User: The target is a bacterial PilZ domain-containing protein: MTSEKNRRYPRVPVEIDATLCILLPEQTFQPIVKSAKIVDLSERGAMVEFHGDDSIVRELLRATRYCRLGINPGQGLPEKLIGKAVWVQPISEESGGVRCRVGLYFEEVDDAIVEQLRAYVTKRLRELAAEESQS
The starting nanobody, numbered sequentially along its chain, is: QVQLQESGGGLVQPGGSLRLSCAASGLSIRYRFMSWYRQAPGKERELVATTGALGGSTQYADSVKGRFTISRDNAKNTVSLQMNSLKPEDTAVYYCNLDDSTWESPKQYWGQGTQVTVSS

Predicted starting complex, target first:
Amino acid sequence: MTSEKNRRYPRVPVEIDATLCILLPEQTFQPIVKSAKIVDLSERGAMVEFHGDDSIVRELLRATRYCRLGINPGQGLPEKLIGKAVWVQPISEESGGVRCRVGLYFEEVDDAIVEQLRAYVTKRLRELAAEESQS
Amino acid sequence: QVQLQESGGGLVQPGGSLRLSCAASGLSIRYRFMSWYRQAPGKERELVATTGALGGSTQYADSVKGRFTISRDNAKNTVSLQMNSLKPEDTAVYYCNLDDSTWESPKQYWGQGTQVTVSS
């Protein structure tokens, strides 16, 4: 592995409301649907926070699962993104469930989607850098 | 290597106040979630407060809302927890947490903990 081939994709912290659909293709069409928040975004993936439970965490750990993110229009982002859950971690127990984070890899997205994500991330990073220069 | 050093714990009477501080080194806290957790004897560790990368993500456990305030100083690379109106139930070891997770992998750093004891 050469250092130049192992570059990280730029990422930006965000707070974007989303819908997280966890796909279970081995069952009748019955996806698990959760309100979620995207908290970190890059052109290759996202970190997403949602309120779940032990059953959902077990399903995500048992097998590779595909998830669909739904994003409200007008955000400068694709309205739907399909990603593979790479990891899931419970971060705190709460009444009625567990607050969780999941890492999603955007597999097989077309070039137009990648360009839209890259443009968003680049613009947001510039905005944050401008804010930091005031410190 | 990343290190977190908590300070400010101690013995205090009910109704009193303490201010915890966490100094991070080896990694900037800017753009990362910083949290305080606590663990009382015989109990599981629980989240107390979180301050997110983008100021709008501050959250508190229900048991401490209105009494505790988390704050961050990105320039000093520190996070603090102001604890007012302390109760015996707040007695615990308090841990600082820095979340450096990305979509690729989870990664968290923990401090050693600082003891807070509230006793009449």

Advisor: All structures and binding effects discussed here come from computation, and none is measured.

User: What does L54G do to the nanobody?

Advisor: It is predicted to impair binding. In CDR2, L54 rests against target P13, V14 and E15, whereas glycine only grazes target L128. Binder S57 also loses a hydrogen bond to E15. Removing the leucine probably leaves this patch uncovered, so the starting design remains the template.

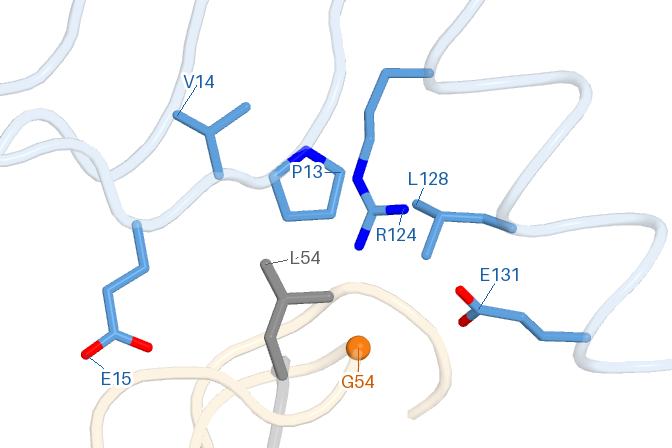
L54G near target P13, V14, E15 and L128, with the old side chain gray, the new one orange and target residues blue. Throughout, dashed lines are the polar contacts of just the one model drawn; some don't hold up in repeat predictions, and the text doesn't count them.

User: What about G56A+D99Y?

Advisor: This pair is computed to be strongly unfavorable, and the mutant has no reliable pose. In the template, G56 in CDR2 brushes target E15, and D99 in CDR3 forms a salt bridge with target R101. Tyrosine cannot supply that negative charge, though alanine might also strain CDR2.

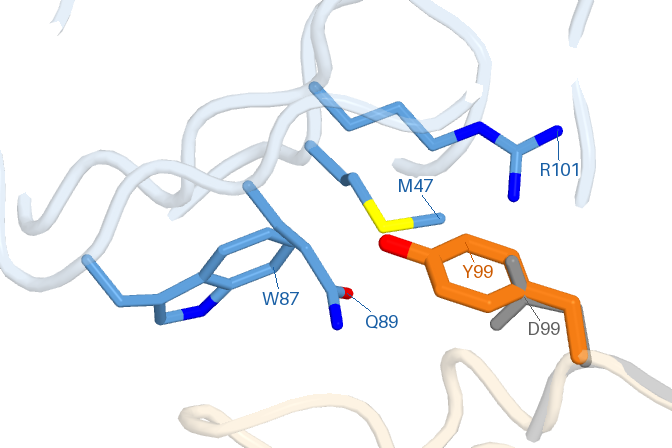
D99Y overlaid on the template pose, with target M47, W87, Q89 and R101.

User: And Y31G?

Advisor: Y31G is predicted to improve binding and becomes the template. The CDR1 tyrosine lies against target P13 and L128, while glycine hardly reaches P13, and binder S57 loses its backbone hydrogen bond to target E15. Lost contacts do not explain a gain; perhaps the ring crowds this spot, or glycine lets the loop settle.

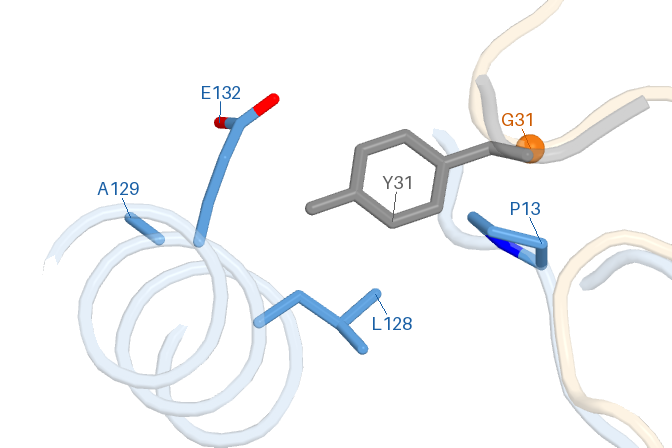
Y31G with target P13, L128, A129 and E132.

User: How does F33L+S101P fare?

Advisor: It is predicted to impair binding severely, leaving no dependable pose. F33 in CDR1 normally covers target V39 and R101, and S101 in CDR3 nestles against target M47 and W87. Leucine lacks the flat ring and proline restricts the backbone, so either could be responsible.

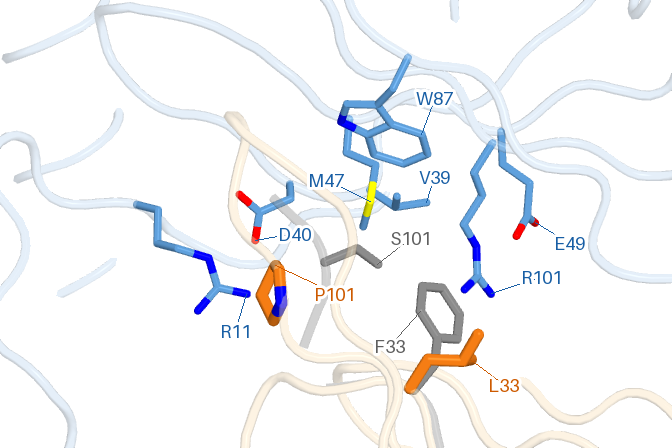
F33L+S101P overlaid on the template pose, with target R11, V39, M47, W87 and R101.

User: What happens with T102A?

Advisor: The computed effect is neutral, and the template stays. At this CDR3 position, both residues lean on target R11 and hydrogen-bond through the backbone to target W87. The threonine hydroxyl appears dispensable.

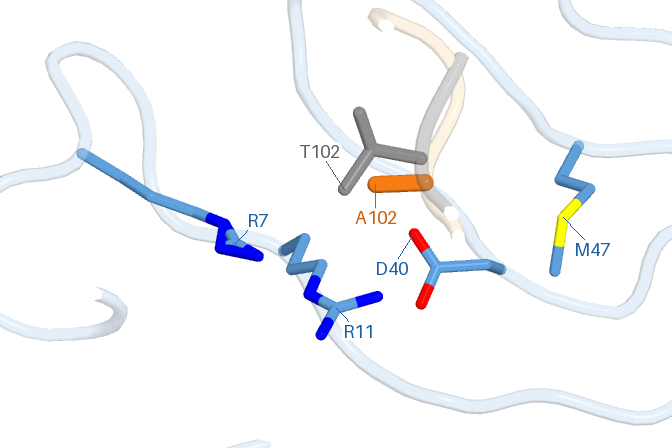
T102A with target R7, R11, D40 and M47.

User: What about L27I+S101I?

Advisor: The combination is computed to be highly unfavorable and cannot be placed confidently on the target. L27 in CDR1 has no lasting target contact, while S101 sits against target M47 and W87. A branched isoleucine may not fit the serine's space, although an effect of L27I on loop shape remains possible.

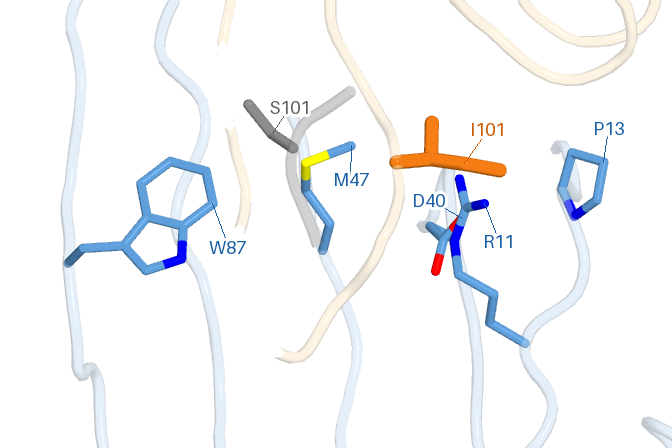
S101I overlaid on the template pose, with target R11, M47 and W87.

User: What does W103D do?

Advisor: Alone, it is predicted to impair binding greatly, and no trustworthy pose emerges. W103 in CDR3 lies across target R44, G45, A46, L104 and Y105, with a backbone hydrogen bond to target W87. A short, charged aspartate cannot cover that surface, which suggests the tryptophan is an anchor.

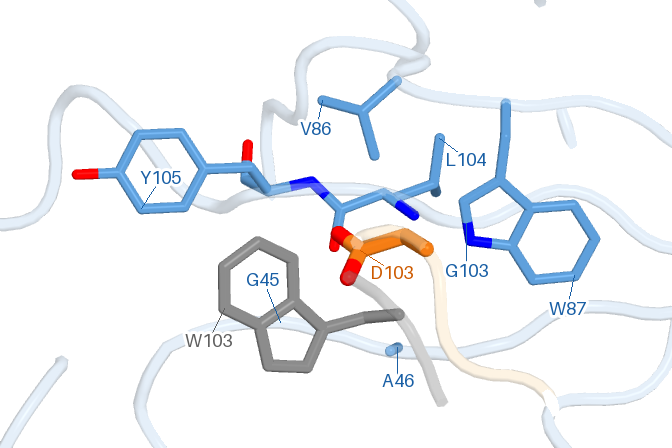
W103D overlaid on the template pose, with target G45, A46, W87, L104 and Y105.

User: And G52S+T102A?

Advisor: This mutant is computed to be favorable, and both substitutions enter the template. G52 in CDR2 has no steady contact, but serine hydrogen-bonds to target E15. A102 keeps the threonine's contacts with target R11 and W87. Since T102A alone is predicted to be neutral, the serine probably supplies the gain.

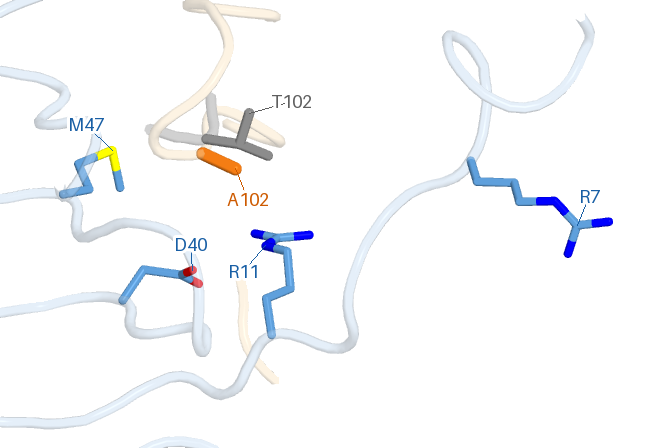
T102A with target R7, R11, D40 and M47.

User: What comes of S57Y?

Advisor: The tyrosine is predicted to improve binding and is carried forward. By now S57 in CDR2 makes no consistent target contact. The longer aromatic side chain rests on target E15 and K37 and hydrogen-bonds to target E49, while binder G56 gains a backbone hydrogen bond to E15. A ring with a polar tip seems well suited to these long, charged side chains.

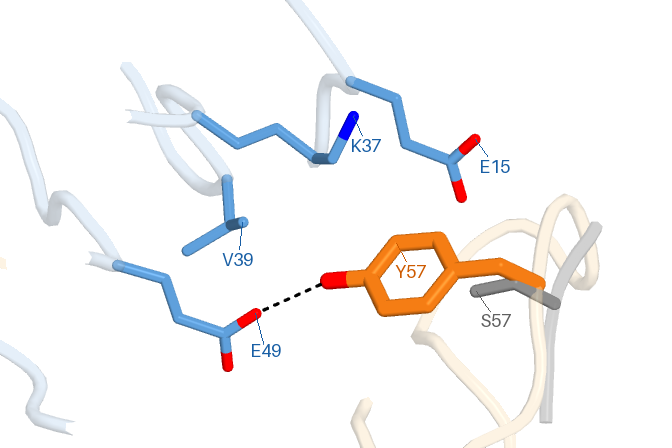
S57Y with target E15, K37, V39 and E49.

User: How about S52D?

Advisor: S52D is computed to be very unfavorable. It replaces the hydrogen bond to target E15 with a negative charge beside that glutamate. Repulsion probably displaces CDR2, since binder L54 also loses its contact with target L128, and Y57 its packing against E15 and K37.

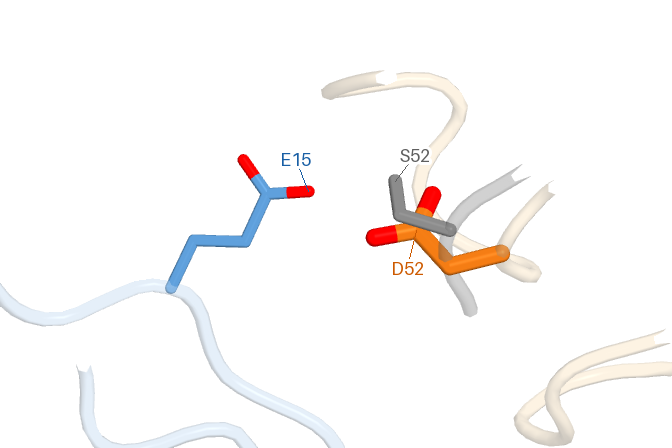
S52D with target E15.

User: And G26R?

Advisor: Predicted binding is essentially unchanged, so the template keeps G26. Neither glycine nor arginine at this CDR1 position engages the target steadily, and the added charge apparently finds no partner.

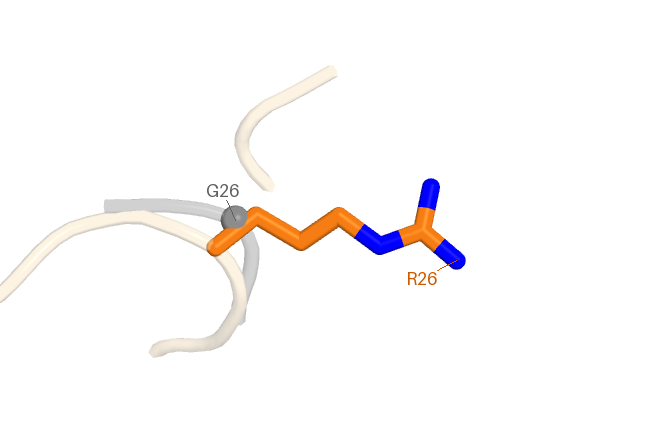
G26R, with no target residue near enough to be drawn.

User: What does G31A do?

Advisor: Adding this methyl group is predicted to impair binding. Alanine presses against target P13, which glycine only skims. Both tyrosine and alanine make more contact here and fare worse, suggesting that the position needs clearance or glycine's backbone freedom.

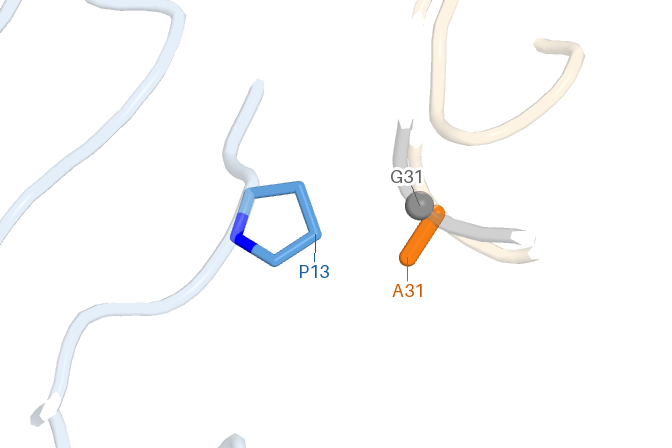
G31A with target P13.

User: What about Y57H?

Advisor: Histidine is computed to be unfavorable. It only brushes target E15, losing the tyrosine's packing against target K37 and its hydrogen bond to target E49. The backbone bond from binder G56 to E15 goes too. The smaller ring probably lacks the reach.

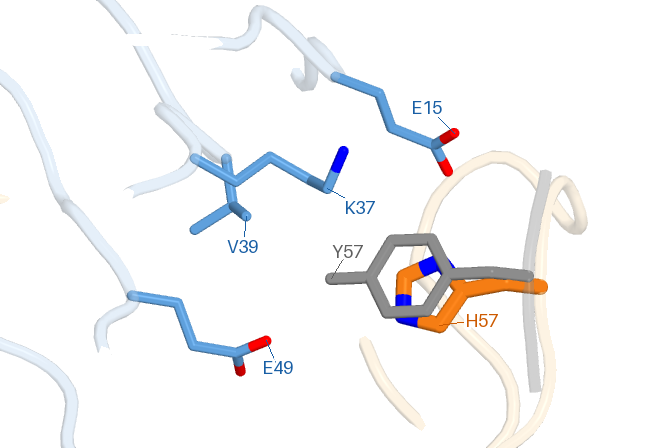
Y57H with target E15, K37, V39 and E49.

User: How does S28E+L54A fare?

Advisor: Together they are predicted to impair binding. Position 28 in CDR1 has no regular target contact with either side chain. A54 still meets target P13, V14 and E15 but loses the leucine's contact with target L128. That fits the L54G result, although S28E may contribute.

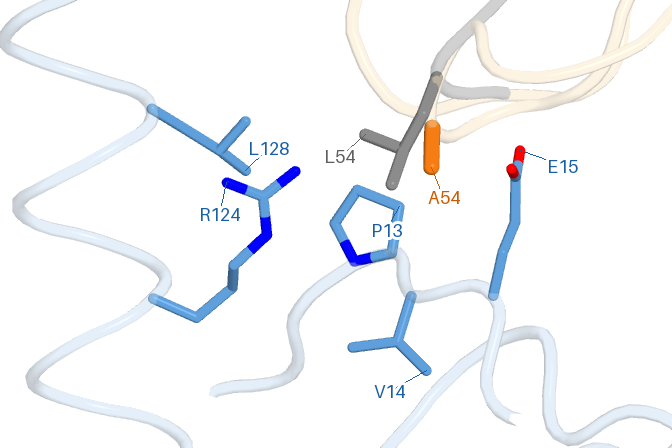
L54A with target P13, V14, E15, R124 and L128.

User: And P106A?

Advisor: A strongly unfavorable effect is computed, with no reliable pose. P106 in CDR3 sits against target W87. Proline rings pack well on aromatic side chains and stiffen loops, so alanine may sacrifice both the contact and the shape of CDR3.

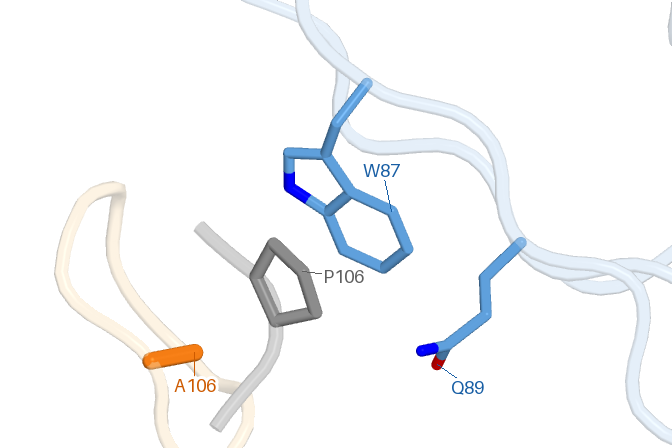
P106A overlaid on the template pose, with target W87 and Q89.

User: What happens with S101G+W103F?

Advisor: This mutant is predicted to impair binding sharply, and it adopts a different pose. In the template, S101 contacts target M47 and W87 and hydrogen-bonds through its backbone to target R11, while W103 fills its usual site and hydrogen-bonds to target S42. Afterwards, G101 just grazes target R68, and F103 lies against target T19, C21, R68, L69, G70 and K80. Phenylalanine's smaller ring, glycine's flexibility or both may release the anchor.

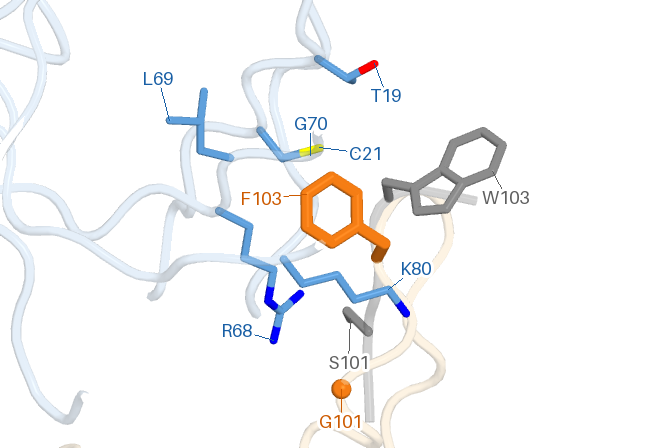
S101G+W103F with the old binder overlaid on the new pose, showing target T19, C21, R68, L69, G70 and K80.

User: What about R32L+S101W?

Advisor: It is computed to be highly unfavorable and yields no confident placement. R32 in CDR1 lies near the like charge of target R11, so leucine might seem helpful. However, tryptophan may be too bulky for the serine's place among target R11, M47 and W87. The pair cannot reveal what R32L does alone.

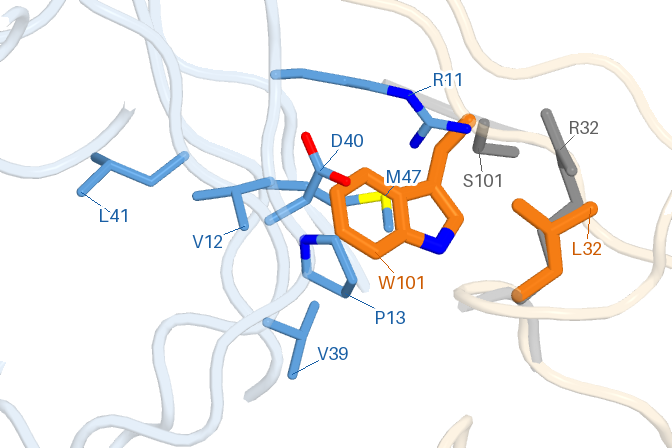
R32L+S101W overlaid on the template pose, with target R11, P13, V39, D40 and M47.

User: And Q108V?

Advisor: Valine is predicted to impair binding, so the template is unchanged. Q108 in CDR3 hydrogen-bonds to target Q89, whereas the shorter, nonpolar valine holds no steady contact. The lost bond is the likely cost.

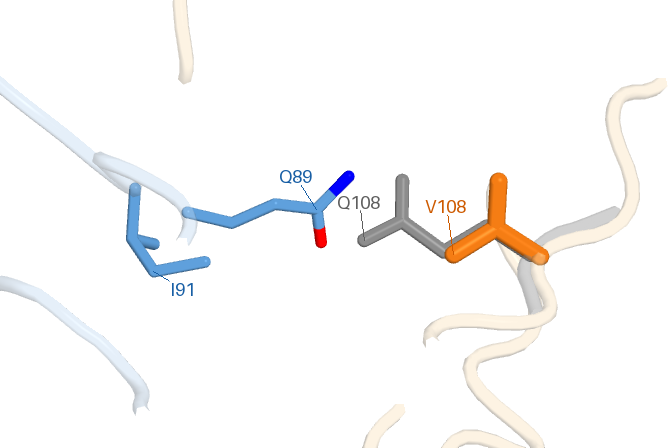
Q108V with target Q89 and I91.

User: Which design comes out best overall?

Advisor: The template carrying Y31G+G52S+S57Y+T102A is predicted to bind far better than the start, with a confidently modelled interface.
Its sequence is: QVQLQESGGGLVQPGGSLRLSCAASGLSIRGRFMSWYRQAPGKERELVATTSALGGYTQYADSVKGRFTISRDNAKNTVSLQMNSLKPEDTAVYYCNLDDSAWESPKQYWGQGTQVTVSS

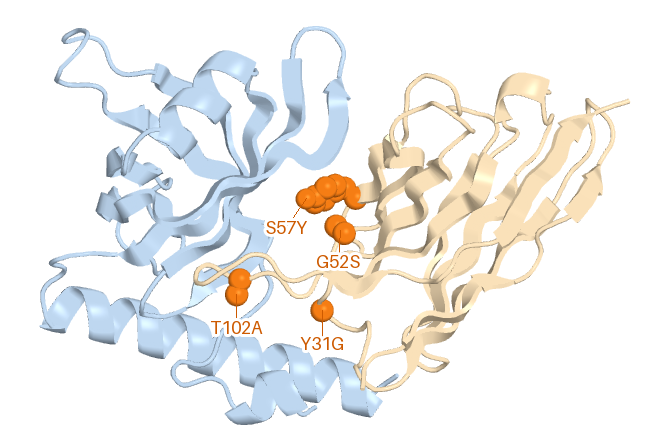
The final complex, with the target pale blue, the binder pale orange and side chains that differ from the start as orange spheres.

User: What does this target want from a binder?

Advisor: The predictions favor a CDR3 anchored by W103, spanning target R44 to A46, L104 and Y105, and by P106 against target W87. Binder Q108 adds a polar partner for target Q89, while position 102 accepts alanine or threonine. Binder D99 and D100 pair with target R101 and R11, and F33 covers target V39, though none of these is changed alone. S101 also seems worth keeping: every mutant replacing it fares much worse, but always alongside another substitution.

In CDR2, the predictions favor a small hydrogen-bond donor at 52 for target E15, leucine at 54 across target P13, V14 and L128, and tyrosine at 57 reaching target K37 and E49. In CDR1, they prefer glycine at 31. They argue against a negative charge beside target E15, a side chain at binder position 31, and smaller replacements for binder L54, Y57, W103, P106 or Q108.